# Mutating a nanobody against a Desulfovibrio DjlA domain protein

The target was a co-chaperone DjlA N-terminal domain-containing protein from Desulfovibrio.

Target sequence: MFSENFNPKQQAVFLGLLDRLIMADGVITVHEDVKMREFQAAFPDVIAEDIPDDILRTVFTARRDKVAVLLELLSVALAERSLNKDDEQFLEKLCIMLGLSQRDLGWMQSWVENMIFLIKQANKFMED

Starting nanobody, numbered sequentially along the chain: EVQLVESGGGLVQAGGSLRLSCVASGITLGSKYYAWYRQPPGNERDWVATISIFGSKAADSVKGRFTVSRDNAKNTLYLQMNSLEPEDTATYYCWDFDNDIWGQGTLVTVSS

Modelled complex:
């Protein structure tokens, strides 16, 4: 889990960002359900917070934490398909608000796509 | 034990309004996501609207006509349906996403 070292404030704000991603089209998929439940289990006493975009950098100050946010959200968004337009725009805007480059976002997205591919491949070996 | 019970369905003329209620029992209304789905006769369930802690979204087919809300003091979700059309005829279900619990449904029939 990229978010395993988040403090309680970072956990609360991250859950709010995840809500924004999930609500982008309003229909909650099975993969989004599984991911939300995983985060709720990891953050059992945390209540999600919705904060203004301009103060996100005050919550996620270290590059490690900024990257962890984007890797977690990309993992949710890419679980079943390519990014849809709403998710892509949200993640691009979030990347800017956190002070990361769009080149960084491209590398993180590629890395998450490769990770998902390897996990799916391993699952196929275990089924056969 | 957590249960969801829908009410407020019935027969209404086209252009009319109804407000559906979904009452949670056995738990407070504390899940992050609740949704309304509908199942037209002979068809599969279609998504109608979702509400989270921070906001709501409705399907394009009902946008501007249907509004989802919650009243935590009454432990109740609402679906306000305005400008009803015969195509809105369906059994309406509420869904507690976090607990994966469906209500039994309430029938809405819209006559022309």
């Amino acid at each position: 889990m990229f978010s395993e070292n988040f403090n309680p404030k970072q956990q609360a704000v991250f859950l709010g960002l995840l809500d924004r991603l999930i609500m982008a089209d309003g229909v909650i998929t099975v993969h989004e359900d599984v991911k939300m439940r995983e985060f709720q289990a990891a953050f059992p006493d945390v209540i999600a917070e919705d904060i203004p975009d301009d103060i996100l950098r005050t919550v996620f100050t270290a590059r490690r934490d900024k990257v962890a946010v984007l890797l977690e959200l990309l993992s949710v968004a890419l679980a079943e398909r390519s990014l849809n337009k709403d998710d892509e725009q949200f993640l691009e805007k979030l990347c800017i608000m956190l002070g990361l480059s769009q080149r960084d976002l491209g590398w993180m997205q590629s890395w998450v796509e490769n990770m998902i591919f390897l996990i799916k491949q391993a699952n196929k070996f275990m089924e056969d | 034990e957590v249960q969801l019970v829908e009410s407020g369905g019935g027969l209404v003329q086209a252009g009319g309004s109804l407000r559906l209620s979904c009452v949670a029992s056995g738990i407070t209304l504390g899940s992050k996501y609740y949704a309304w789905y509908r199942q037209p006769p002979g068809n599969e369930r279609d998504w109608v609207a979702t509400i989270s802690i921070f906001g709501s979204k409705a399907a394009d087919s009902v946008k501007g006509r249907f509004t989802v809300s919650r009243d935590n003091a009454k432990n109740t979700l609402y679906l306000q349906m305005n400008s009803l059309e015969p195509e809105d005829t369906a059994t309406y279900y509420c869904w507690d996403f976090d607990n994966d619990i469906w209500g039994q449904g309430t029938l809405v029939t819209v006559s022309s």

All structures and outcomes described here were computed rather than measured.

## I53V

In the starting nanobody, the initial template, I53 of CDR2 only grazed target A48. Shortening it to valine left the ranking about the same, and the template was kept.

V53 made no steady contact with the target. Elsewhere, binder K32 gained a hydrogen bond to target Q40, and binder Y33 lost its packing against target D19. The deleted methyl group probably contributed little.

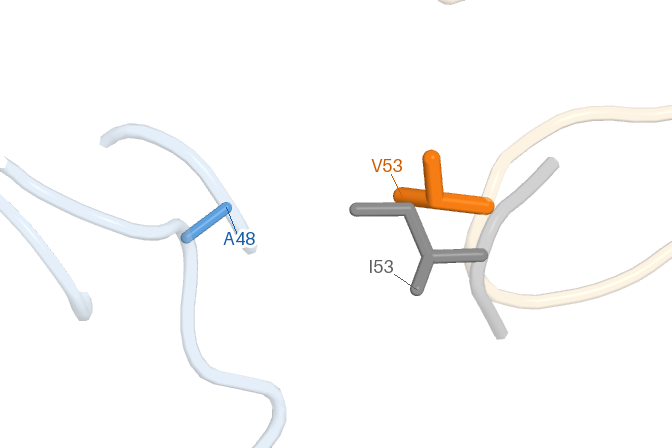
I53V beside target A48, with the old side chain in gray, the new one in orange and the target in blue. Only one of the repeated predictions is pictured each time, with dashes for its possible hydrogen bonds; the text goes by what most predictions agree on, which may be fewer bonds.

## Y33H

Y33 in CDR1 hydrogen-bonded to target D19 and nestled against D19, I22, M23, I28 and M36. With histidine in its place, the design ranked lower than the template and was set aside.

The model could not place this design on the target with confidence. Histidine is shorter and more polar than tyrosine, so it may have been unable to cover the hydrophobic patch while reaching D19.

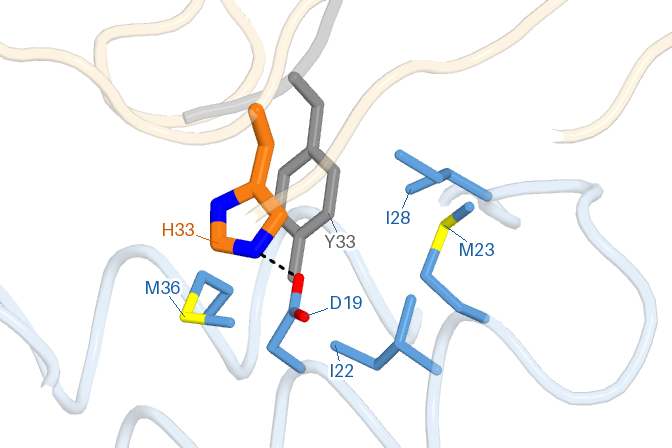
Y33H among target D19, I22, M23, I28 and M36.

## F54Y, S56G and K57Y

This design changed three CDR2 residues. F54 lay against target D19, A48, E49 and D50, while S56 brushed target M23. K57 ran along target A24, D25 and G26, hydrogen-bonding to the A24 backbone. Predicted affinity decreased sharply, and none of the mutations was kept.

No reliable binding geometry emerged. Added aromatic bulk, loss of the lysine's hydrogen bond or a looser loop could each have contributed.

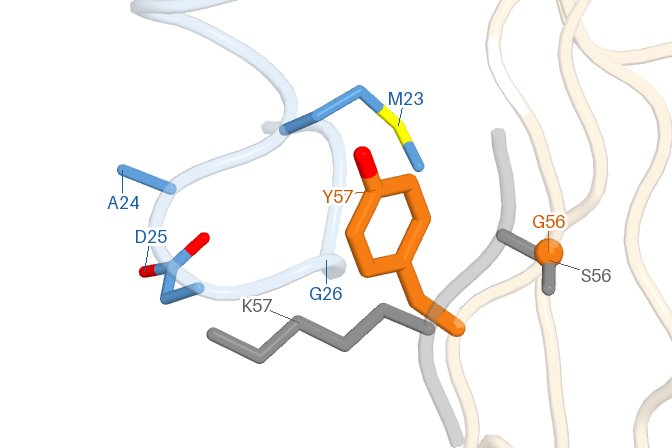
K57Y and S56G, laid onto the earlier design's pose, near target M23, A24, D25 and G26.

## F54V

Here F54 alone was mutated, exchanging the ring that met target D19 and the A48–D50 loop stretch for a small, branched valine. The mutation was predicted to improve binding, and this design became the template.

V54 contacted target G16, D19, A48 and D50, and the backbones of binder I53 and V54 both hydrogen-bonded to D19. The smaller side chain may have let CDR2 settle closer to that carboxylate. Binder K32 also gained a salt bridge with target D33, though near the like charge of target R37, while binder Y33 and W47 lost some packing.

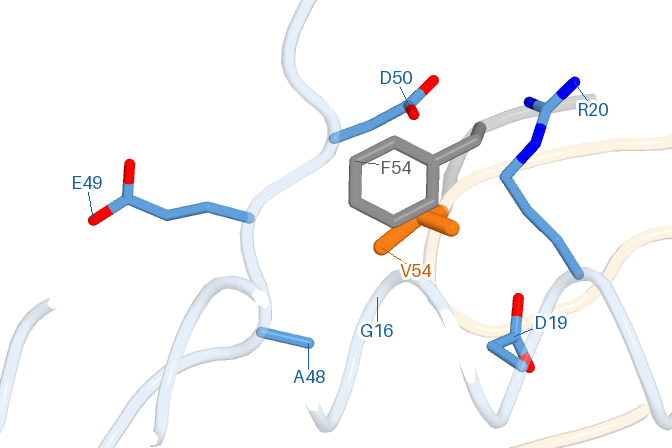
F54V with target G16, D19, R20, A48, E49 and D50.

## G55S, F97R and D98R

G55 in CDR2 skimmed target D19 and M23. In CDR3, F97 rested against target I28, T29 and D33, and D98 held its negative charge close to that same aspartate. The triple mutant ranked far higher and was adopted as the template.

S55 remained marginal. R97 hydrogen-bonded to the backbone of target I28 and lay along I28, V30 and D33. R98 formed a salt bridge with target D33, although it also pressed against the positively charged target R37. Binder K32 lost its salt bridge, and the backbone of binder S31 gained a hydrogen bond to target Q40. Turning repulsion into attraction at D33 is a plausible reason for the gain, but this design did not isolate any one mutation.

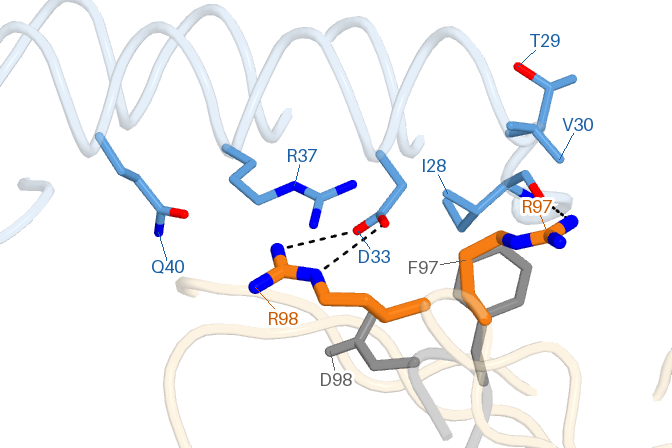
F97R and D98R with target I28, T29, V30, D33, R37 and Q40.

## Y33L

Binder Y33 still hydrogen-bonded to target D19 and covered I22, M23, I28 and M36. Substituting leucine made the design far less likely to bind, by the model, so tyrosine stayed.

The predicted complex was too uncertain to interpret. Leucine is hydrophobic but has neither a ring nor a hydroxyl, which suggests that hydrophobicity alone was not enough here.

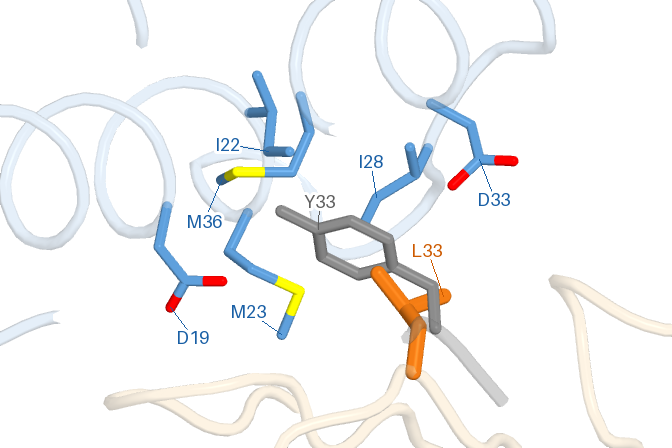
Y33L among target D19, I22, M23, I28, D33 and M36.

## S52D, S55A and R98Q

In CDR2, S52 hydrogen-bonded to target D19 and contacted M23, while S55 lightly touched both. In CDR3, R98 paired with target D33 beside R37. The design mutating all three was far inferior by the score and was dropped.

Its position on the target was unresolved. An aspartate at 52 would be expected to repel target D19, and glutamine at 98 cannot form a salt bridge, but neither effect was tested alone.

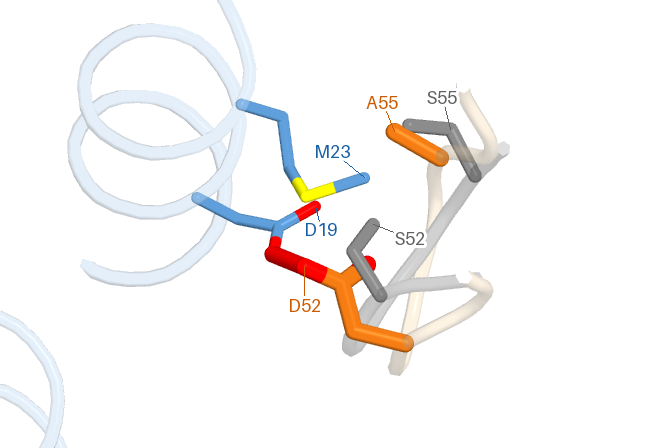
S52D and S55A beside target D19 and M23.

## S52Y

This mutation put a large aromatic residue where binder S52 had bonded to target D19 and touched M23. Predicted affinity decreased, leaving the template unchanged.

Y52 spread across target D19, I22, M23, I28 and M36 and hydrogen-bonded to target D33, while binder S55 gained hydrogen bonds to D19. However, binder Y33 lost its bond to D19 and its contacts with I22 and M23. The new ring apparently competed with Y33 for the same patch.

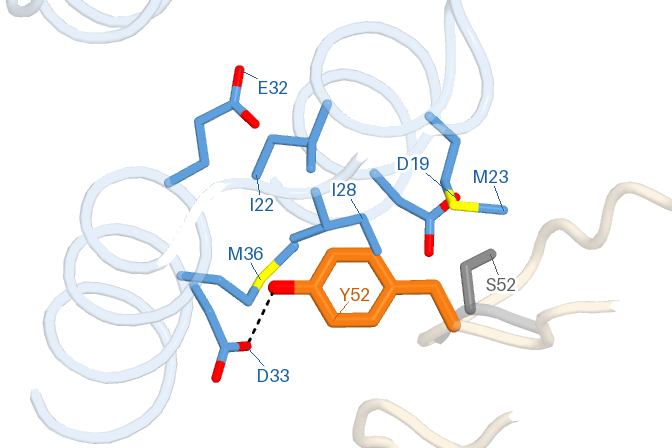
S52Y with target D19, I22, M23, I28, D33 and M36.

## R97Y

R97 in CDR3 bonded to the backbone of target I28 and stretched over I28, V30 and D33. Changing it to tyrosine was predicted to impair binding severely, and arginine was retained.

Y97 hydrogen-bonded to the backbones of target I28, T29 and V30 and added packing against T29, while binder Y33 lost contact with target M23. These contacts do not readily explain so large a drop. Losing a positive charge near target D33 may have played a part.

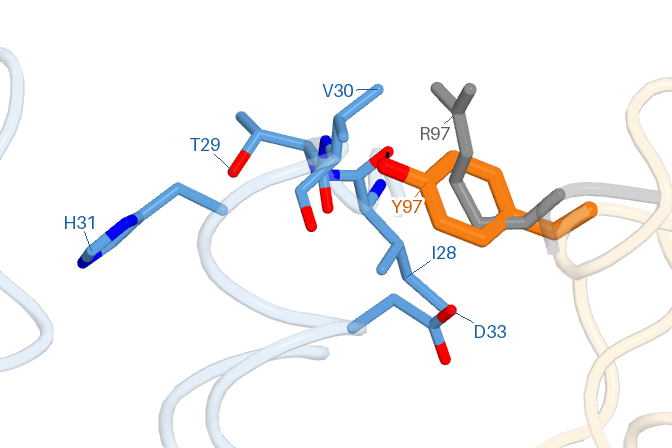
R97Y along target I28, T29, V30, H31 and D33.

## R97K

Lysine preserved the charge of binder R97, which lay beside target I28, V30 and D33. The design ranked far lower than the template and was not carried forward.

K97 kept the hydrogen bond to the I28 backbone but contacted target T29 instead of D33. Binder S31 lost its bond to target Q40, and binder I53 its packing against target D19. Together with the tyrosine result, this suggests that the site favored arginine's combination of charge, reach and a flat guanidinium group.

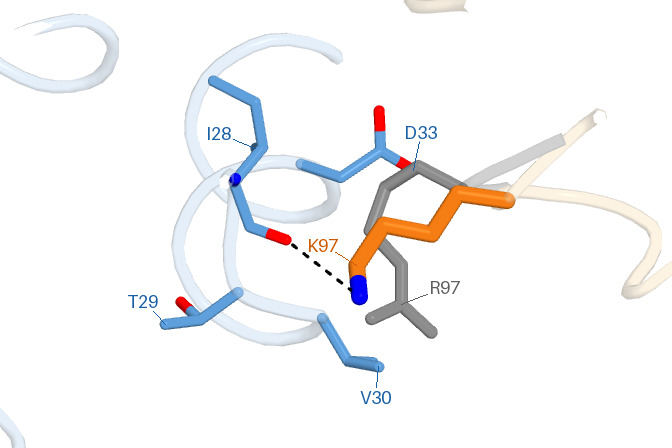
R97K next to target I28, T29, V30 and D33.

## Y33P, S55K and R97G

These mutations spanned all three CDRs. Binder Y33 had linked target D19 with the hydrophobic patch, S55 had grazed target D19 and M23, and R97 had bonded to the target I28 backbone. Predicted affinity decreased steeply, so the template stood.

The model found no dependable arrangement for the complex. Proline and glycine removed substantial interface side chains and could have altered loop shape, while the lysine's contribution is unknown.

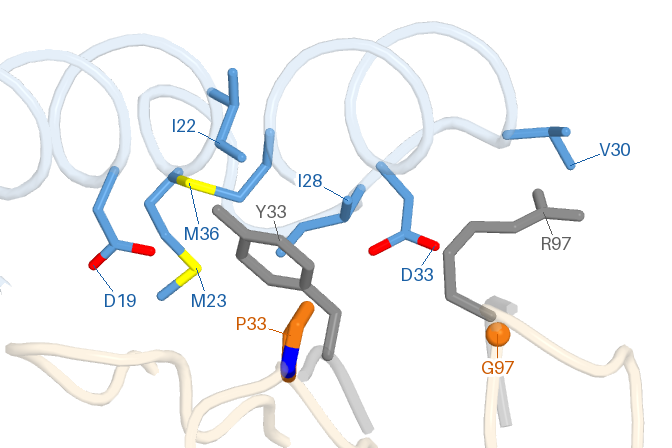
Y33P and R97G with target D19, I22, M23, I28, V30, D33 and M36.

## Y33D

Aspartate replaced binder Y33, the partner of target D19, I22, M23, I28 and M36. By the score, this design was far inferior, and it was discarded.

Of that packing, the new aspartate kept only I28, and it sat near the like charge of the target's own D33. Binder R97 gained a salt bridge with target D33 but lost its bond to the I28 backbone. A short, charged side chain probably suited neither the hydrophobic patch nor its acidic neighbors.

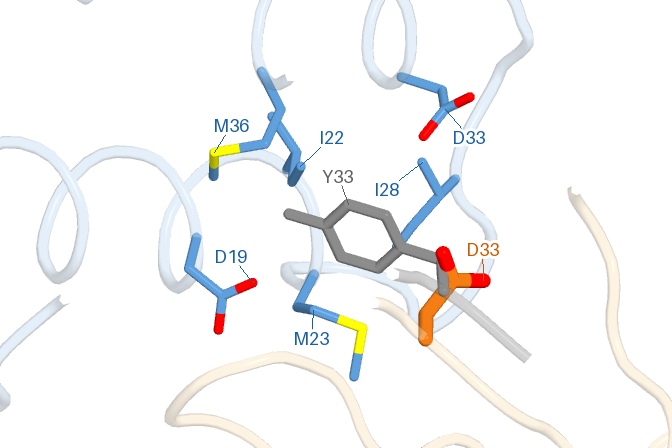
Binder mutation Y33D among target D19, I22, M23, I28, D33 and M36.

## Y33L, S56N and R98Y

In the template, Y33 covered the patch around target M23, S56 lay at the edge of M23, and R98 formed the salt bridge with target D33. Mutating them together made binding far less likely, by the model, and the template was retained.

No trustworthy complex was predicted. Y33L had already caused a large drop alone, so this design revealed little about S56N or R98Y.

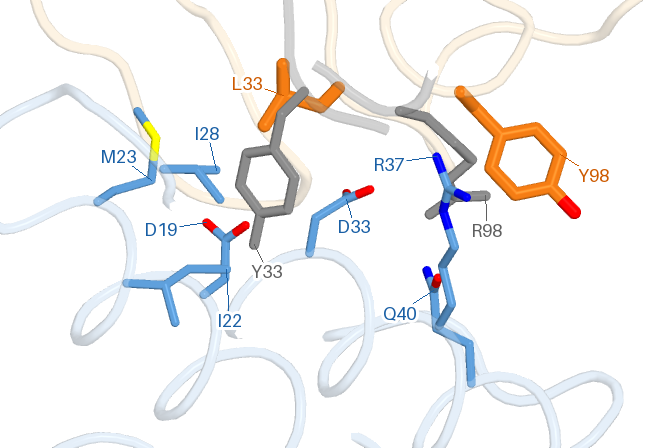
Y33L and R98Y with target D19, I22, M23, I28, D33, R37 and Q40.

## Y33R, K57S and R98K

Binder Y33, K57 and R98 made polar contacts with target D19, the A24 backbone and D33, respectively. The design replacing all three ranked far lower and was rejected.

Its binding mode remained uncertain. Arginine could in principle pair with D19, but it may have matched the adjoining hydrophobic surface poorly. The shorter side chains at 57 and 98 could also have contributed.

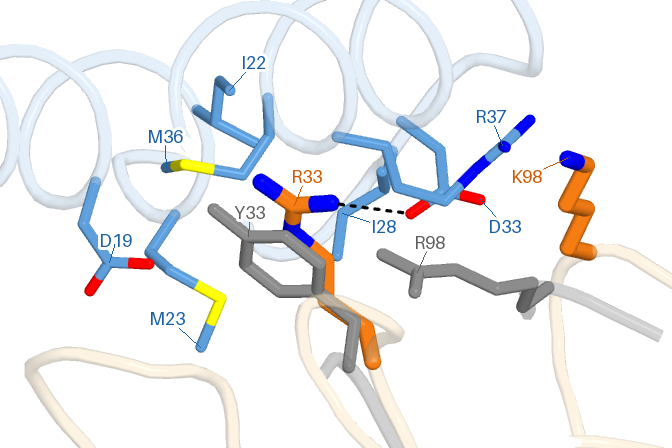
Y33R and R98K with target D19, I22, M23, I28, D33, M36 and R37.

## S52G

Glycine removed the side chain of binder S52, which hydrogen-bonded to target D19 and leaned on M23. Predicted affinity increased, and the design became the new template.

G52 made only glancing contact with those residues, but binder S55 now hydrogen-bonded to D19 through both backbone and side chain. The extra room or flexibility may have helped CDR2 wrap around the carboxylate. S52Y had produced the same S55 bonds, so the likely difference was that glycine left the contacts of binder Y33 intact.

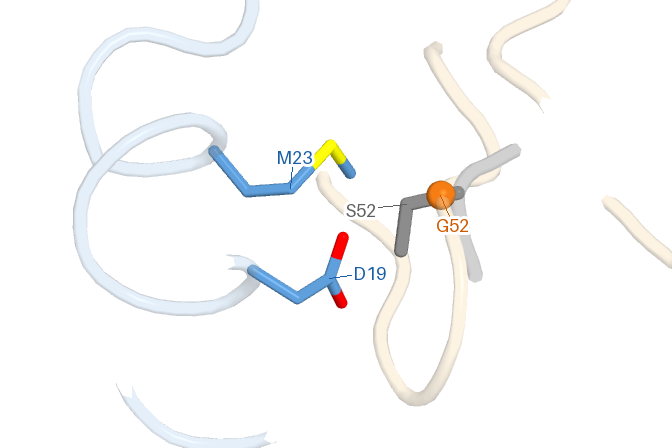
S52G beside target D19 and M23.

## Y33S

Serine kept a hydroxyl but removed the ring of binder Y33, which bonded to target D19 and covered I22, M23, I28 and M36. The mutation was predicted to impair binding greatly and was not adopted.

Binder S33 merely brushed target I28. Binder W47, T50 and K57 also lost packing against target V27, I28 and M23, respectively. The ring seems to have both filled the patch and held the hydroxyl within reach of D19.

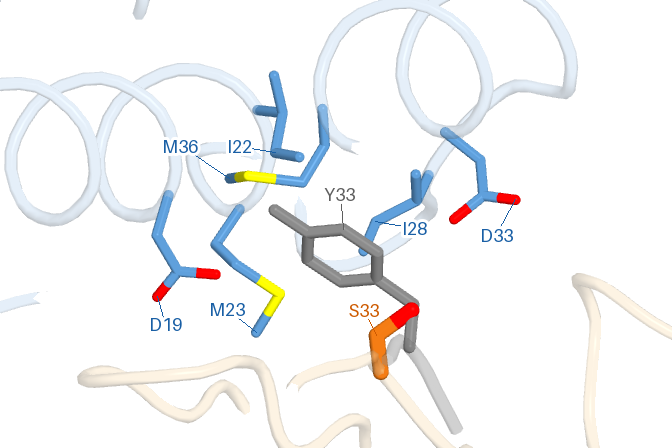
Y33S among target D19, I22, M23, I28, D33 and M36.

## The resulting nanobody

The best design carried S52G, F54V, G55S, F97R and D98R. It ranked far higher than the starting nanobody, and its interface was predicted with confidence.

Final sequence: EVQLVESGGGLVQAGGSLRLSCVASGITLGSKYYAWYRQPPGNERDWVATIGIVSSKAADSVKGRFTVSRDNAKNTLYLQMNSLEPEDTATYYCWDRRNDIWGQGTLVTVSS

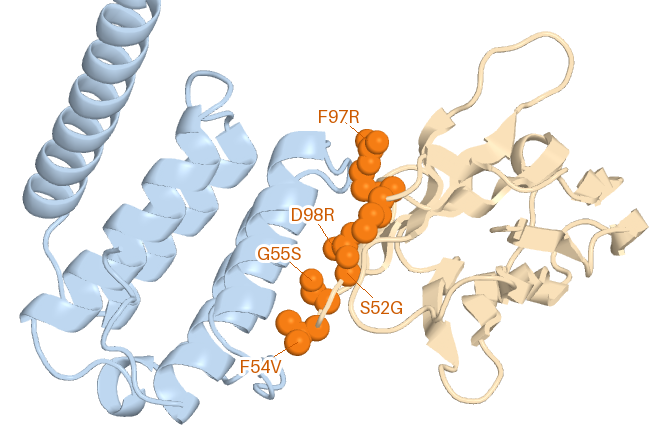
The whole final complex, with the target in pale blue, the binder in pale orange and side chains that differ from the start as orange spheres.

## What this target wants from a binder

The predictions favored tyrosine at binder position 33, with its ring over target I22, M23, I28 and M36 and a hydrogen bond to D19. They also favored a compact CDR2, with glycine at 52 and valine at 54, in which the backbone of residues 53–55 and the S55 hydroxyl bonded to target D19.

In CDR3, the model preferred arginine at 97, against the target I28 backbone and D33. Arginine at 98 supplied a salt bridge to D33, although neither it nor S55 was tested alone. Binder K57 and framework residues W47 and T50 completed the interface with hydrogen bonds to the target backbone at A24 and G26.

The predictions argued against replacing Y33, crowding it with a bulky residue at 52, or exchanging R97 for lysine or tyrosine. More tentatively, they disfavored acidic side chains near target D19 and D33.